# Interface variants of an Fv designed against a colicin D immunity domain

One helical glutamate stands out in the target site, where several backbone groups of the antibody's heavy chain converge on it. The target is a colicin D immunity protein domain-containing protein from Campylobacteraceae, possibly a single domain of it.

Target sequence: MTYDELELEAYLLEILEEYKNFDNMDDEELYELMSNVASYMDDDYEEAYEYVTQFGPIDKKRILALDLPR

Starting Fv: VH: QVQLQESGPGLVKPSQTLSLTCSFSGFSLSTAGVAVGWIRQPSGKGLEWLAHIFGFDAKIYNPSLKSRLTISKDTSKNQVSLKITSVTAADTAVYFCAHLRLFPHNEHYWGQGTLVTVSS VL: DIQMTQSTSSLSASVGDRVTITCRASQSIYRGLNWYQQKPGKAVKLLIYYASSLASGVPSRFSGSGSGTDYTLTISSLQQEDFATYFCQQSYRIHWTFGQGTKLEIK

All structures and binding effects are computed, not measured. HC and LC mark the Fv's heavy and light chains, each numbered sequentially; residues without a chain label belong to the target. The glutamate, Glu14, lies on an acidic helical stretch with Glu7, Glu17 and Glu18. Each mutant is compared with the reference, the best design so far, initially the starting Fv.

## HC Ile60→Tyr/Leu102→Met/Phe103→Tyr

HC Ile60→Tyr/Leu102→Met/Phe103→Tyr is predicted to weaken binding greatly. In the reference, HC Ile60 rests against Glu7, HC Leu102 against Tyr11, Glu14 and Ile15, and HC Phe103 in a partly hydrophobic patch including Ile15, Tyr19, Met25 and Leu33. A hydroxyl may be costly to bury there, but the mutant cannot be placed reliably and no change is isolated.

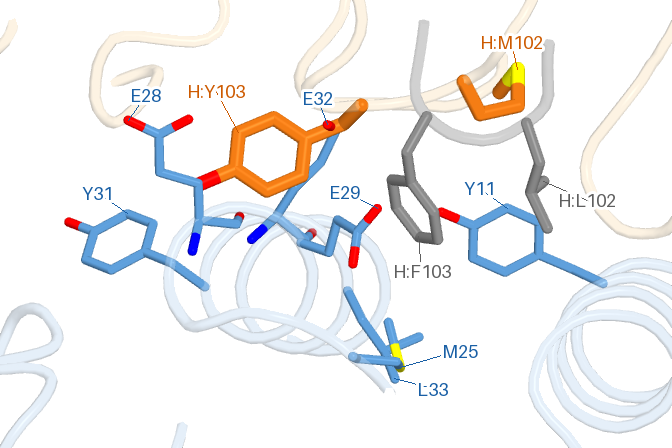
HC Leu102→Met/Phe103→Tyr overlaid on the reference pose near Tyr11, Met25 and Leu33, with old side chains gray, new ones orange and target residues blue. The close-ups each come from a single predicted structure, whose polar contacts are dashed; some don't hold up in repeat predictions, and the text doesn't count them.

## LC Ile94→Val

The LC Ile94→Val mutant is expected to bind far less tightly than the reference. LC Ile94 lies against Tyr11 and Tyr40. Valine, one carbon smaller, may cover these rings poorly, although no dependable complex is obtained to show this.

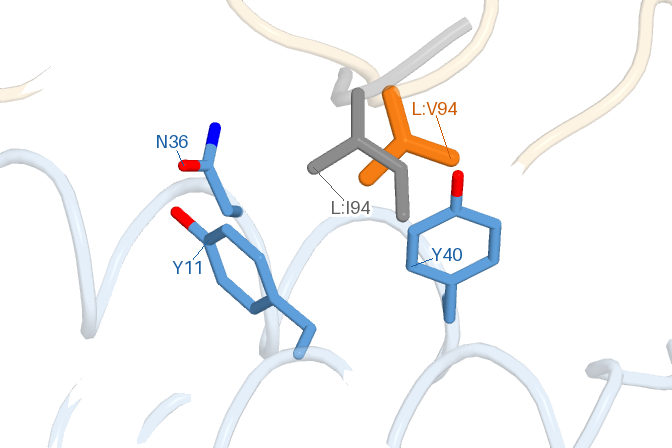
LC Ile94→Val on the reference pose, beside Tyr11, Asn36 and Tyr40.

## HC Ala58→Asp/His105→Asn/LC Tyr30→Val

For HC Ala58→Asp/His105→Asn/LC Tyr30→Val, computed binding is much weaker. Beforehand, HC Ala58 contacts Ala10, HC His105 grazes Glu29, and LC Tyr30 meets Asp43 and Pro69. The mutant's orientation is uncertain; repulsion between the new aspartate and the acidic helix is one possible contributor.

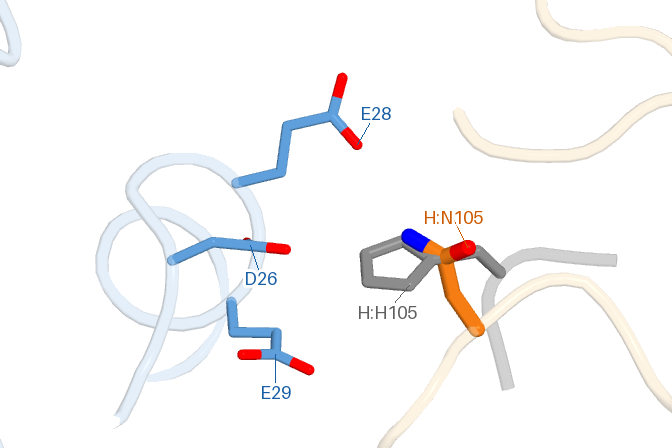
HC His105→Asn on the reference pose, near Asp26, Glu28 and Glu29.

## HC Arg101→Gln/LC Tyr50→Arg

HC Arg101→Gln/LC Tyr50→Arg sharply weakens predicted binding. No convincing complex emerges. Glutamine cannot keep the salt bridge from HC Arg101 to Glu18, and arginine replaces the LC Tyr50 ring that rests on and hydrogen-bonds to Glu32. Either loss could matter.

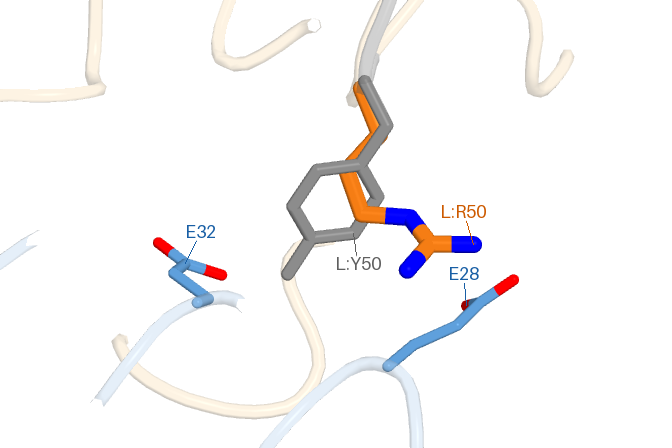
LC Tyr50→Arg on the reference pose, with Glu28 and Glu32.

## HC Phe56→Leu/Lys59→Arg/Ile60→Leu

The HC Phe56→Leu/Lys59→Arg/Ile60→Leu mutant is predicted to bind more tightly and becomes the reference. The changed residues keep their contacts, HC Leu56 with Glu14 and Glu17 and the other two with Glu7. Nearby, Glu14 gains backbone hydrogen bonds from HC Asp57 and HC Ala58 while losing one from HC Gly55, suggesting that CDR-H2 fits better around the carboxylate. HC His105 also gains a hydrogen bond to Glu29.

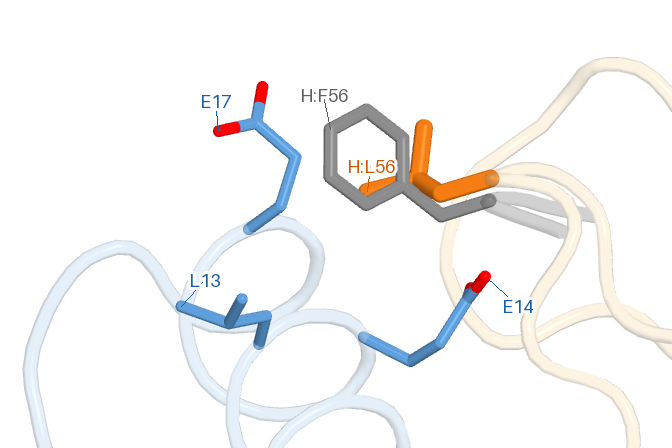
HC Phe56→Leu beside Leu13, Glu14 and Glu17.

## HC Gly55→Ile

For HC Gly55→Ile, modelled binding is weaker than that of the reference. Glycine only brushes Glu14, and isoleucine adds just a glancing contact with Glu17. Losses elsewhere include the HC Gly33 hydrogen bond to Glu14 and the HC Lys66 salt bridge to Asp4. A β-branched side chain may strain this loop.

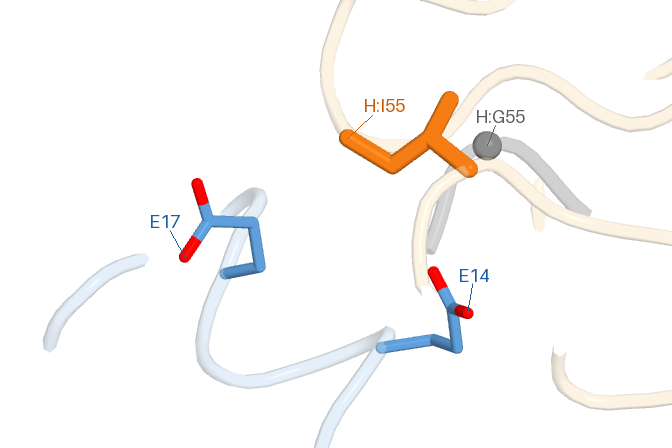
HC Gly55→Ile with Glu14 and Glu17.

## HC Gly33→Ser/Leu56→Ile

HC Gly33→Ser/Leu56→Ile is expected to weaken binding severely. Both original residues hydrogen-bond to Glu14 through their backbones. Added bulk or branching could disturb that geometry, but the mutant has no well-defined binding mode.

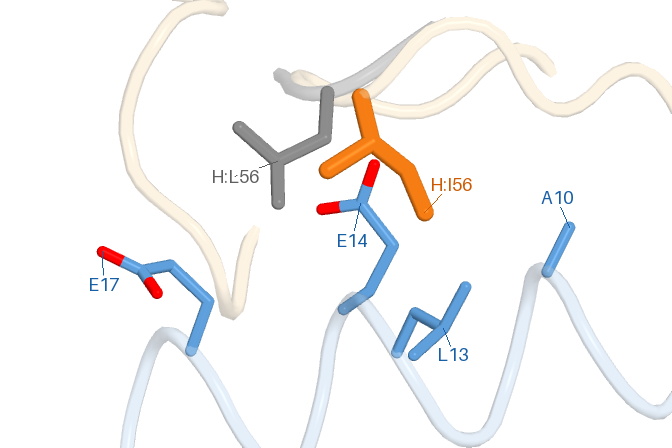
HC Leu56→Ile on the reference pose, near Ala10, Leu13, Glu14 and Glu17.

## HC Pro104→Arg

The HC Pro104→Arg mutant is computed to bind more tightly and is carried forward. Proline scarcely reaches Glu32, whereas arginine forms a salt bridge with Glu29. HC His105 switches its hydrogen bond from Glu29 to Glu32, and the LC gains bonds to Tyr31 and Ser35. The benefit may come from charge, from releasing proline's backbone constraint, or both.

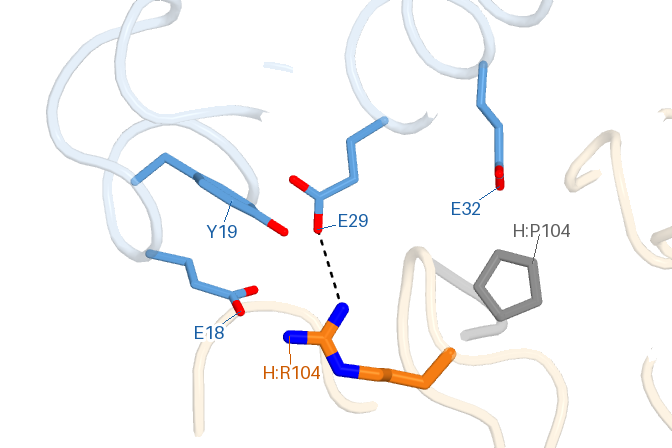
HC Pro104→Arg among Glu18, Tyr19, Glu29 and Glu32.

## HC Gly55→Tyr

For HC Gly55→Tyr, predicted binding is about as strong as that of the reference, which is retained. Tyrosine adds packing against Glu17, and HC Leu102 regains contact with Glu14 and Ile15. These gains may offset the lost hydrogen bond from HC Gly33 to Glu14.

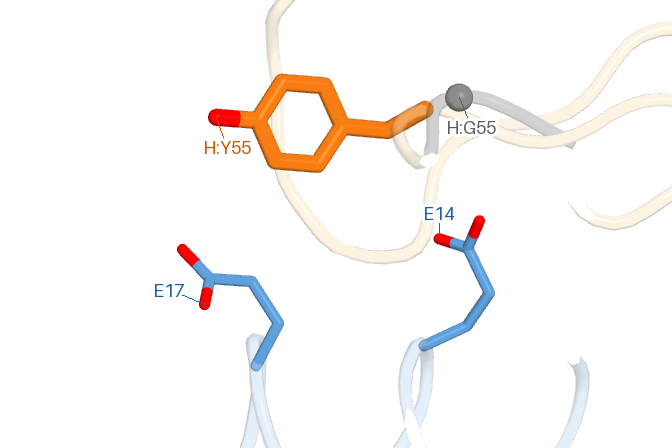
HC Gly55→Tyr with Glu14 and Glu17.

## HC Phe54→Asn/LC Tyr92→Phe

HC Phe54→Asn/LC Tyr92→Phe greatly weakens computed binding. LC Phe92 preserves the tyrosine's contacts with Glu32, Ser35 and Asn36. HC Asn54 trades packing against Glu14 for a hydrogen bond to Glu17, and Glu14 loses its bonds to HC Gly33 and HC Leu56. This implicates the HC change without isolating it.

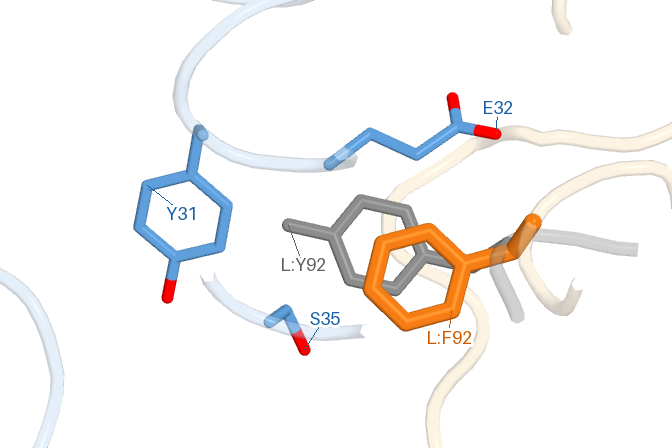
LC Tyr92→Phe beside Tyr31, Glu32 and Ser35.

## HC Leu56→Ile/Leu60→Gly/LC Tyr30→Phe

The HC Leu56→Ile/Leu60→Gly/LC Tyr30→Phe mutant is predicted to bind far less tightly. Its placement is unresolved, but the changes introduce β-branching beside Glu14, remove a side chain resting on Glu7, and delete the hydroxyl of a tyrosine hydrogen-bonded to Tyr31.

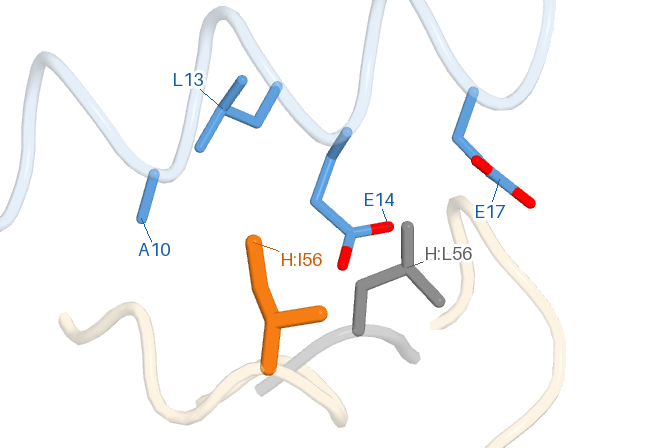
HC Leu56→Ile with Ala10, Leu13, Glu14 and Glu17.

## HC Leu60→Ile/Phe103→Val/LC Ser91→Asp

For HC Leu60→Ile/Phe103→Val/LC Ser91→Asp, modelled binding is essentially unchanged, and the reference stands. HC Ile60 still meets Glu7, and LC Asp91, like serine, only skims Glu32. HC Val103 keeps Glu29 and Glu32 but gives up Ile15, Tyr19 and Met25. New packing by other HC residues against Tyr3 and Ile15 may compensate.

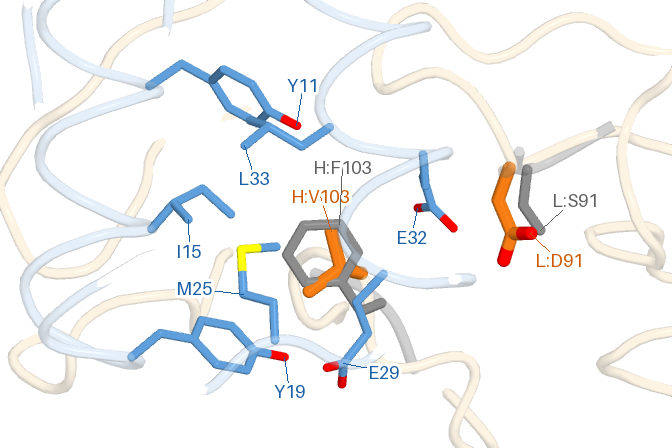
HC Phe103→Val/LC Ser91→Asp with Ile15, Tyr19, Met25, Glu29 and Glu32.

## HC Arg104→Leu/LC Ile94→Leu

HC Arg104→Leu/LC Ile94→Leu strengthens predicted binding, and both changes enter the reference. HC Leu104 forfeits the Glu29 salt bridge and makes no persistent target contact. LC Leu94 keeps the Tyr11 contact and a backbone hydrogen bond to Asn36, but no longer packs against Asn36. The contacts do not explain the gain.

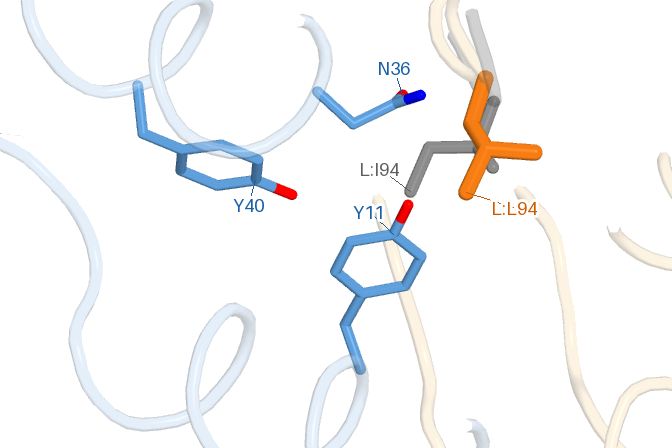
LC Ile94→Leu beside Tyr11, Asn36 and Tyr40.

## HC Ala58→His/LC Arg93→Thr

The HC Ala58→His/LC Arg93→Thr mutant is expected to bind much less tightly. HC Ala58 sits against Ala10 and Glu14, where histidine may not fit. LC Arg93 forms a salt bridge with Asp43 and hydrogen bonds with Ser35 and Tyr45, a network probably beyond a short, neutral threonine. Without a reliable complex, both explanations remain tentative.

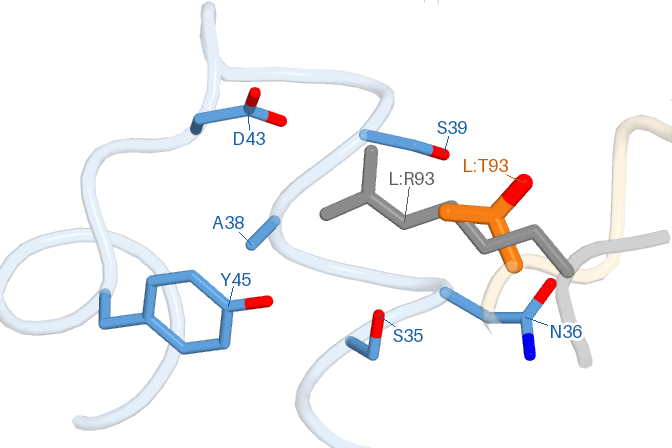
LC Arg93→Thr on the reference pose, near Ser35, Asp43 and Tyr45.

## HC Tyr61→Ala/LC Tyr92→Gly

For HC Tyr61→Ala/LC Tyr92→Gly, computed binding is weaker. The respective backbone hydrogen bonds to Glu7 and Asn36 survive. The likelier cost is losing the LC tyrosine's packing against Glu32 and Ser35 and its hydrogen bonds to the Tyr31 and Glu32 backbone.

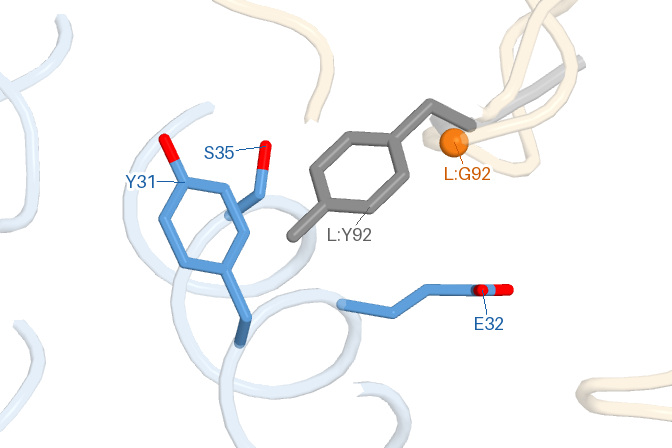
LC Tyr92→Gly beside Tyr31, Glu32 and Ser35.

## HC Asp57→Asn/Arg101→Lys/His105→Lys

HC Asp57→Asn/Arg101→Lys/His105→Lys is predicted to weaken binding greatly. HC Asn57 loses the backbone hydrogen bond to Glu14, and HC Lys101 the salt bridge to Glu18. HC Lys105 exchanges a hydrogen bond to Glu32 for salt bridges with Asp26 and Glu29, apparently too little compensation, particularly as two LC contacts with Asn36 also disappear.

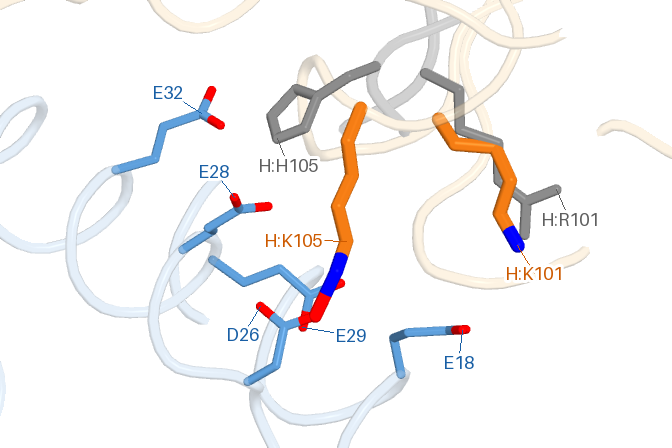
HC Arg101→Lys/His105→Lys with Glu18, Asp26, Glu29 and Glu32.

## HC Phe56→Leu/Lys59→Arg/Ile60→Leu/Pro104→Leu/LC Ile94→Leu

The best design overall carries these five changes. Its interface is modelled with confidence, and its predicted binding is far stronger than that of the starting Fv.

Final Fv: VH: QVQLQESGPGLVKPSQTLSLTCSFSGFSLSTAGVAVGWIRQPSGKGLEWLAHIFGLDARLYNPSLKSRLTISKDTSKNQVSLKITSVTAADTAVYFCAHLRLFLHNEHYWGQGTLVTVSS VL: DIQMTQSTSSLSASVGDRVTITCRASQSIYRGLNWYQQKPGKAVKLLIYYASSLASGVPSRFSGSGSGTDYTLTISSLQQEDFATYFCQQSYRLHWTFGQGTKLEIK

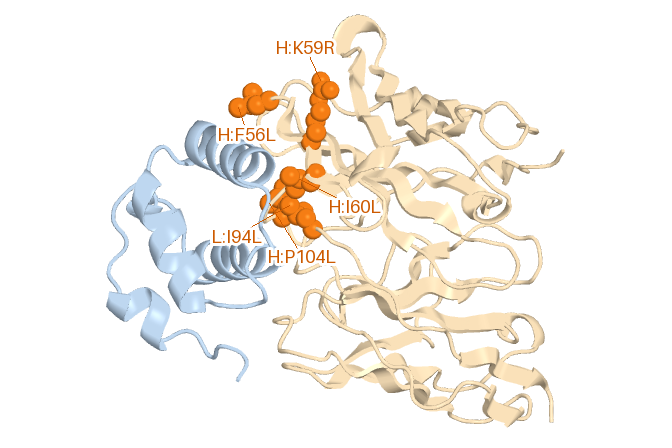
The final complex, with the target pale blue, the Fv pale orange and side chains differing from the start as orange spheres.

The predictions favor a binder that surrounds Glu14 with backbone hydrogen bonds from HC Gly33 and HC positions 56–58, supported by phenylalanine at HC 54, leucine at HC 56 and a small residue at HC 58. Positive charges pair with specific acids: HC Lys66 with Asp4 and Glu7, HC Arg101 with Glu18, and LC Arg93 with Asp43. Leucines at HC 102 and LC 94 cover Tyr11, while an aromatic ring at LC 92 lies along Glu32 and Ser35. HC Phe103 occupies the patch around Ile15 and Met25, although valine is tolerated in one combination. HC 104 appears to do better without proline and need not be charged.

The predictions disfavor valine at LC 94 and isoleucine at HC 55, each tested alone. Combined changes also argue against disturbing the backbone around Glu14, or assuming that extra positive charge will suit this acidic target wherever it is placed.